The target is DNA-directed RNA polymerase subunit Rpo3.

Target sequence: MPKATIVEKTPLFLKAVIEGAYPSLVNSIRRVIISELPVMAIDYVVIVSNTSVMYDEMLAHRLGLVPLTTPLQALPPIEDCETGLVDPSECTVRLMLQINAESDKIVYSGDLVSERPDVVPVYKDIPIVKLVKGQSIILEAYAKLGRAKEHAKWQAALASYYYYPRIKVLDEKCKEECKDICKELTNPFECTFNKAWTCRDICGDRLIVEWDRYKYVFWVESFGNYDVETALREAFRILKKKFSDFITTLTQKAGSLVETKV

Starting nanobody sequence: QVQLVETGGGLVQPGGSLRLSCTASGFTFSSYAMNWVRQAPGKGLEWLSRISGSGGSTDYADSVKGRFTISRDNAKNTLYLQMNSLQPDDTAVYFCARRTTYEYSGSKIKIYYFDYWGQGTQVTVSS

In silico complex, binder last:
Amino acid sequence: MPKATIVEKTPLFLKAVIEGAYPSLVNSIRRVIISELPVMAIDYVVIVSNTSVMYDEMLAHRLGLVPLTTPLQALPPIEDCETGLVDPSECTVRLMLQINAESDKIVYSGDLVSERPDVVPVYKDIPIVKLVKGQSIILEAYAKLGRAKEHAKWQAALASYYYYPRIKVLDEKCKEECKDICKELTNPFECTFNKAWTCRDICGDRLIVEWDRYKYVFWVESFGNYDVETALREAFRILKKKFSDFITTLTQKAGSLVETKV
Amino acid sequence: QVQLVETGGGLVQPGGSLRLSCTASGFTFSSYAMNWVRQAPGKGLEWLSRISGSGGSTDYADSVKGRFTISRDNAKNTLYLQMNSLQPDDTAVYFCARRTTYEYSGSKIKIYYFDYWGQGTQVTVSS
């Protein structure tokens, strides 16, 4: 039975020791977090006016990278939007940017006005473009749920893991010789598996790196679209669905093979 | 050649109603989403409403939602805006505008423009 021990947890970051899991399971969770979590991001714009110095494609690109809060429980599942089970208008959120500069000013992400108070810029102070007096930007931005595997603008989180290193220092001089790589050689949360092997290259046989092939340090960092707990719950929901769909496929093919006599 | 001509503007008392028309020619009207945009004296442009080519999908700015109704008659190549409960700050020149059908796929952000505009019609709501 896999076991997880929390080492560090904030709303946007989690680090844990995972024991008793195959590398394939841990890596499957990591890949789902990195590439398959749904978040809201601006997908298209309708430009009414842009007299700024920034051309339309660059402006649109910068708007696309503004992270948006994503209330997964209040939005239709991304699968229902993709299959047409819900009206497309339920899967899209409009944000307005409407600035007529009366003096020199910087347009920030917080100047976007959303039709939904629960889908807004995560950070209000991202600079978009500087306007001089008399310039304007008037556009509609339309956000939808998407996944990072389709485009990086939909990335919800980073995740990675390494084998939990157990380090034995046979010569205390190794601590000084490796100080620029690992400040604490025996701290597995600072001296990671790869850093430990780099220190091994420096110290030779004076440093021993051991590990258990079923014990890992796993971490997740959310970009703020939702907290790390929500990200993990959604990642497991997605992984569970993948296994369920696979089982369904196998049982349907098994039924077809039974019907085939040759 | 593409042409958009707005009509139906005029003077109206506060609380009154007015219906704007936009007659389109020179293109396949039913293939394009159409929009209403206004410009009050001394102010910038303000987008008001959009309707899909088929007429099946509409959207409104918060400032006019519930008071204005966009519609179209594809057989007559005409776009409409029914304006109710007009107030003095609705005083503006009202434009109809065609949205492009292009998608710019290279940036992964689709960009649409208003490529053709009418000359506009003046609506004045006297206080």

All structures and outcomes described here are computed predictions, not experimental measurements.

The first step is R99T + E103T + Y104W, all in the binder's CDR3. R99 rests against target V46 and Y104 against target E57, while E103 has no stable partner. The computed effect is neutral, so the starting design remains the current lead. None of the new residues holds a contact, but binder R50 and S105 take over at V46 and E57, which may offset the losses.

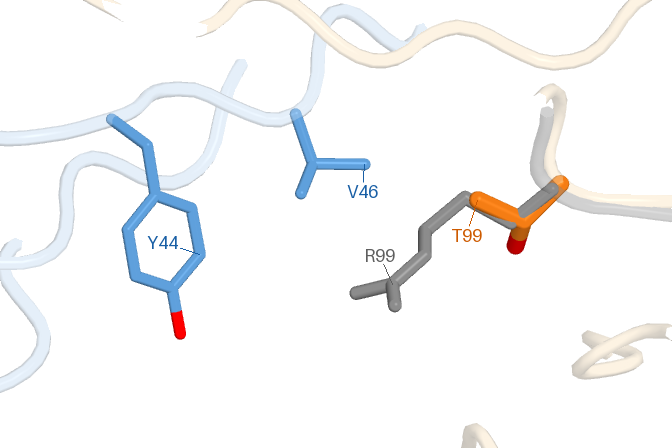
R99T beside target Y44 and V46, with the old side chain gray, the new one orange and target residues blue. The close-ups each come from a single predicted structure, whose polar contacts are dashed; the discussion ignores those that don't recur across predictions.

Step two makes R99T + Y102R, again changing the arginine on target V46, along with a CDR3 tyrosine that lacks steady contact. The pair is computed to be strongly favorable and becomes the current lead. T99 keeps V46, and binder L45 gains a backbone hydrogen bond to target N100. R102 finds no lasting partner, so the contacts do not readily explain so large a gain.

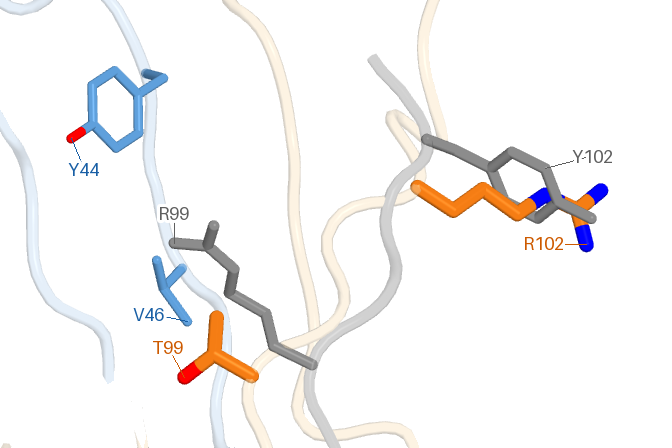
R99T + Y102R, with target Y44 and V46.

In step three, S107T + Y113W alters an unengaged CDR3 serine and a tyrosine that lies against target I47 and hydrogen-bonds to target D56. The result is computed to be strongly unfavorable. W113 preserves those interactions and T107 reaches target E57, but binder W47 loses its packing on target M96. The bulkier indole may shift the binder, though neither mutation is tested alone.

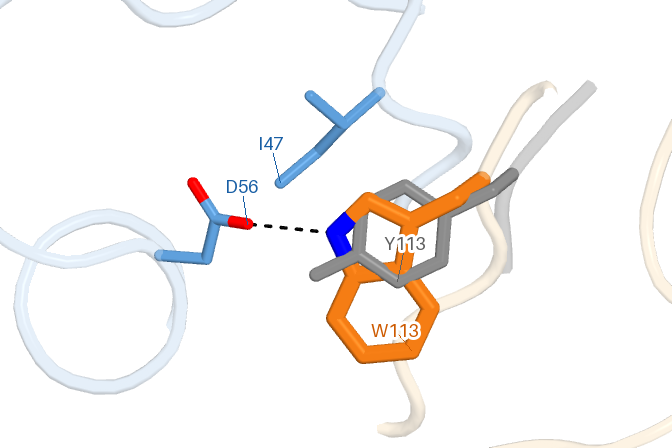
Y113W, with target I47 and D56.

Step four is R50G + T99R + K110T. In CDR2, R50 forms a salt bridge with target E140 and a hydrogen bond with target Y142. T99 touches target V46, while K110 pairs its backbone with target D43 and V45, its charge with D43, and lies along target Y44. This set is computed to be strongly unfavorable. No reliable pose emerges, leaving no contacts from which to assign blame.

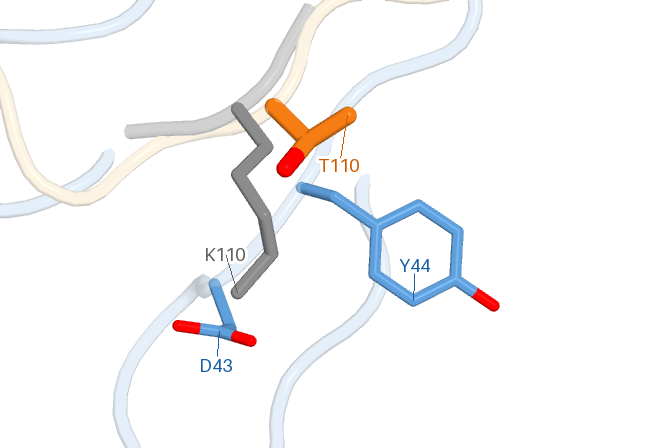
K110T, with target D43 and Y44.

Step five, E103T + K110Y, replaces an unengaged glutamate and the lysine bridging to target D43. The change is computed to be highly unfavorable. Y110 retains the backbone pairing and the packing on target Y44, but cannot form the salt bridge, and framework hydrogen bonds to target Q98 and N100 disappear. A positive charge beside D43 probably matters, although E103T may contribute.

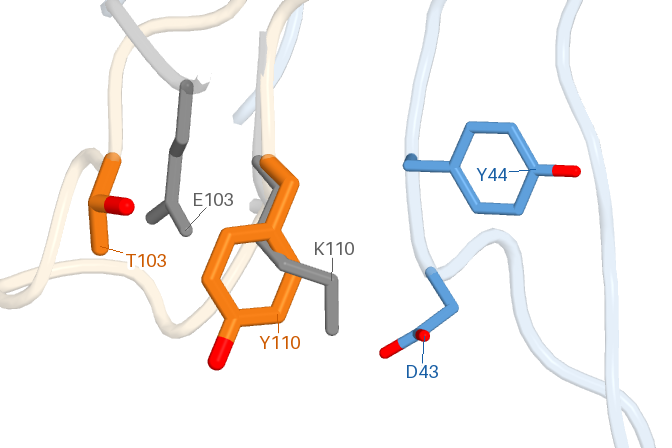
K110Y + E103T, with target D43 and Y44.

Step six combines R50G + T99R + R102Y. R50 engages target E140 and Y142, T99 meets target V46, and R102 has no fixed partner. The combination is computed to be strongly unfavorable, and no dependable pose is found. This sequence is simply the starting design with R50G, which implicates the glycine, perhaps because it loosens the strand leading into CDR2.

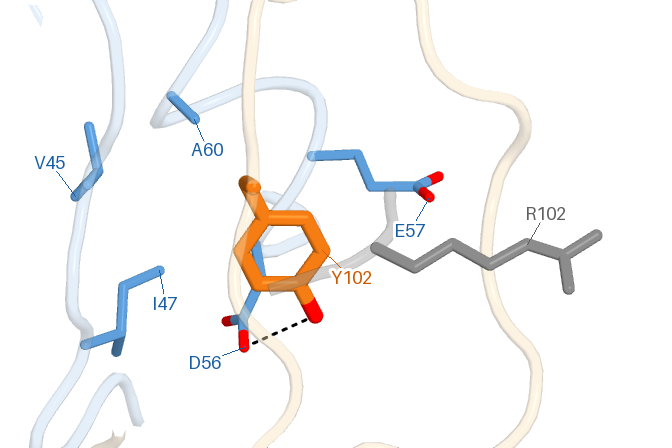
R102Y, with the old binder laid onto the new pose and target V45, I47, D56, E57 and A60 drawn.

In step seven, A33Y + R102Y + E103T changes CDR1 and CDR3 positions that make no steady target contact. Together they are computed to be very unfavorable. The replacements also stay unengaged, yet the framework loses its hydrogen bonds to target Q98 and N100. An indirect effect on loop shape or charge is plausible.

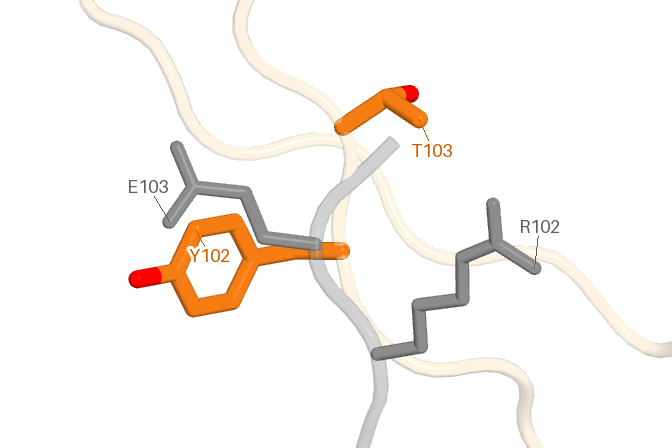
R102Y + E103T, with no target residue near enough to draw.

Step eight applies D59Y + Y104W + F114Y to the current lead, still that of step two. In CDR2, D59 forms a salt bridge with target R94 but sits near the like-charged target E115. Y104 grazes target E57, and F114 covers target V46 and V48. Computed to be favorable, these mutations are carried forward. Y59 lies against R94 without the repulsion, W104 makes no steady contact, and Y114 keeps both valines while hydrogen-bonding to target E140. Either new tyrosine could account for the gain.

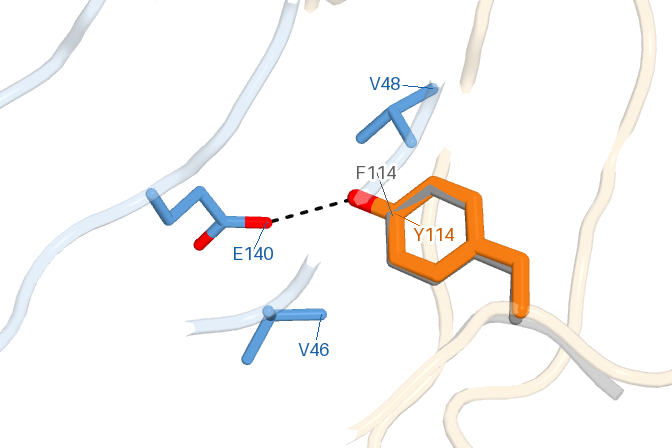
F114Y, with target V46, V48 and E140.

Step nine introduces S31D + R50S + T99R + S107T + K108G. S31, in CDR1, and S107 are unengaged; R50 bonds to target E140 and Y142, T99 touches target V46, and K108 leans on target H151. The set is computed to be favorable and becomes the current lead. G108 makes a backbone hydrogen bond to target K153, possibly because glycine lets the loop turn more easily. R99 keeps V46, while D31 and T107 stay free. S50 only brushes target R94 and E140, so the salt bridge is dispensable in this setting.

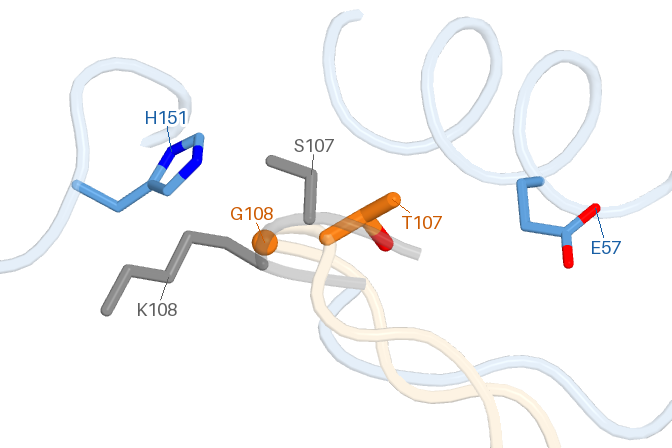
K108G + S107T, with target E57 and H151.

Step ten, S50R + R99T + G108K, reverses part of that set: the serine near target E140, the arginine on target V46 and the glycine bonded to target K153. The reversal is computed to be unfavorable. R50 regains its bonds to target E140 and Y142, T99 holds V46, and K108 trades the K153 bond for packing on target H151. The previous gain therefore seems to depend on at least one of these positions.

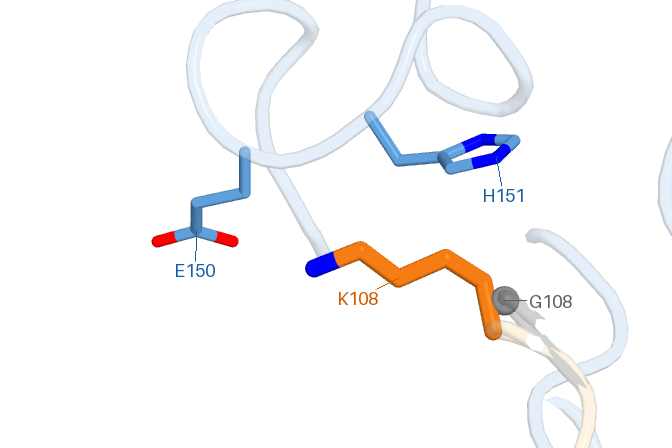
G108K, with target E150 and H151.

Step eleven is R99V alone, at the residue resting on target V46. It is computed to be slightly unfavorable. Valine still touches V46, and neighboring CDR3 residues even add interactions, so the contacts do not explain the small preference for arginine.

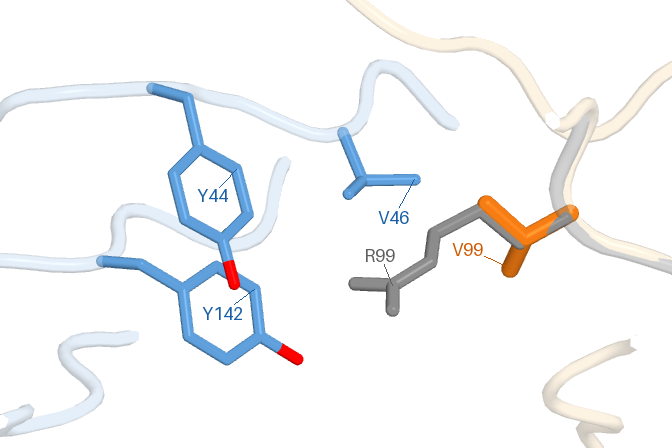
R99V, with target Y44, V46 and Y142.

Step twelve makes S50T + S105D + G106K. S50 lightly touches target R94 and E140, S105 skims target E57, and G106 has no partner. The outcome is computed to be strongly unfavorable. T50 hydrogen-bonds to E140 and K106 forms a salt bridge with E57, but D105 is unengaged and binder I109 leaves target G64. Losing a flexible glycine, or placing an acid near E57, may cost more than the new bonds return.

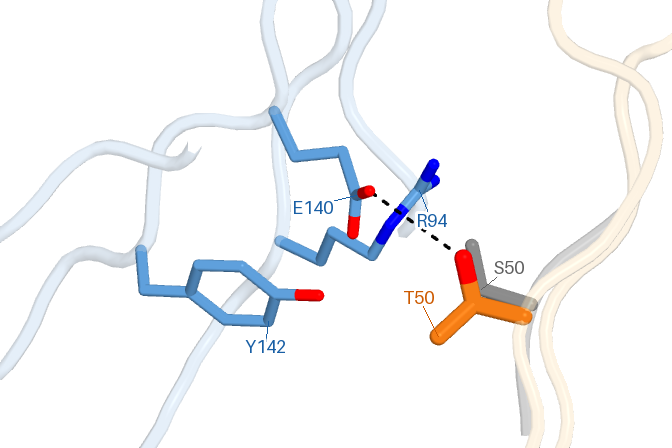
S50T, with target R94, E140 and Y142.

In step thirteen, S50R + R99T + G106P changes the serine near target E140, the arginine on target V46 and the same free glycine. This variant is computed to be unfavorable. R50 bridges to E140, T99 keeps V46 and P106 meets target E57, while binder W47 moves from target R94 to E140. Proline may restrict the loop, but S50R + R99T, shared with step ten, could equally be responsible.

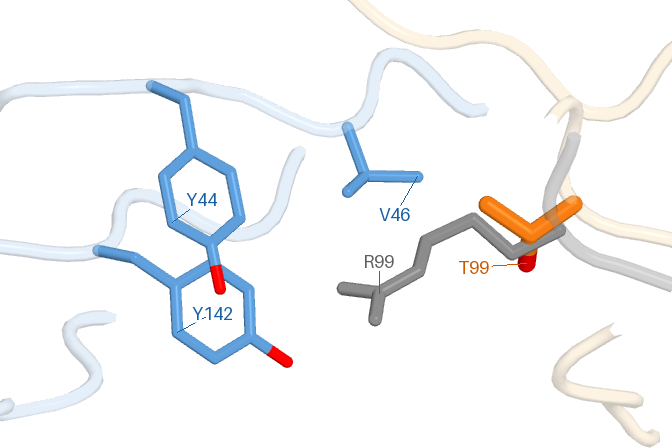
R99T, with target Y44, V46 and Y142.

Step fourteen, S50H + S105D + G106K, revisits the serines that graze target E140 and E57, plus the unengaged glycine. It is computed to be strongly unfavorable. H50 makes only glancing contact, D105 and K106 hold none, and binder Y114 loses target V48. The similar result in step twelve casts suspicion on the shared S105D + G106K, without clearing the mutations at position 50.

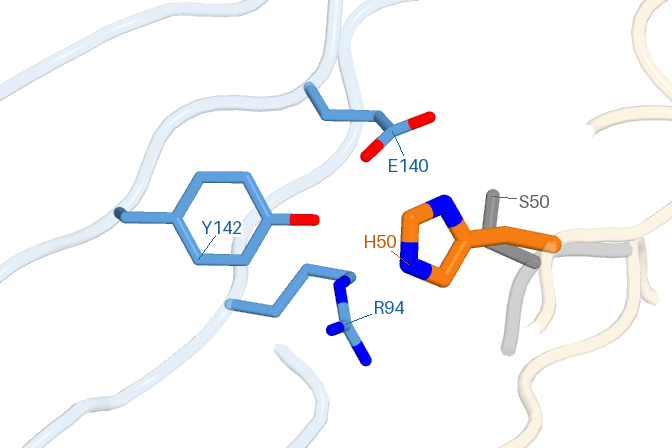
S50H, with target R94, E140 and Y142.

The best design is the one from step nine, computed to be far more favorable than the start. It carries S31D + R50S + D59Y + Y102R + Y104W + S107T + K108G + F114Y.

Final sequence: QVQLVETGGGLVQPGGSLRLSCTASGFTFSDYAMNWVRQAPGKGLEWLSSISGSGGSTYYADSVKGRFTISRDNAKNTLYLQMNSLQPDDTAVYFCARRTTREWSGTGIKIYYYDYWGQGTQVTVSS

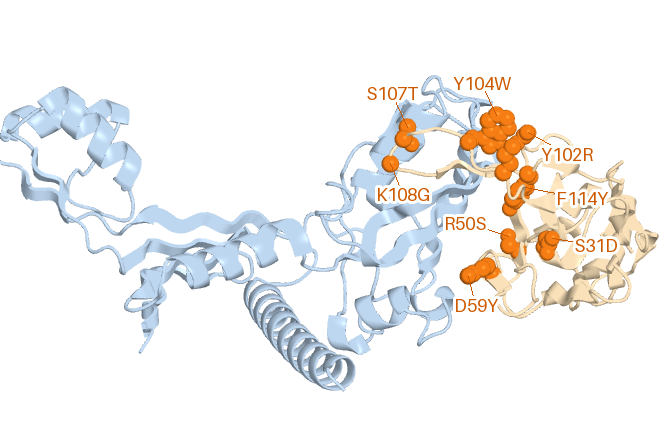
The final complex, with the target pale blue, the binder pale orange and side chains that differ from the start as orange spheres.

Against Rpo3, the predictions favor a CDR3 whose K110 and Y112 pair backbone to backbone with the target strand from D43 to I47. Around that pairing they favor a positive side chain at 110 for target D43, hydrophobic I109 and I111 against the target helix bearing A60, and tyrosines at 112 to 114 that cover the strand, with Y113 and Y114 hydrogen-bonding to target D56 and E140. Binder W47 and Y59 add aromatic packing on target R94, as W117 does on target V48.

The favored combinations also have serine at 50, arginine at 99 and 102, and glycine at 106 and 108, though most of these are tested only in groups. The predictions argue against glycine at 50 and against sets that remove K110, enlarge Y113 or include S105D + G106K. An added salt bridge is no guarantee of better predicted binding.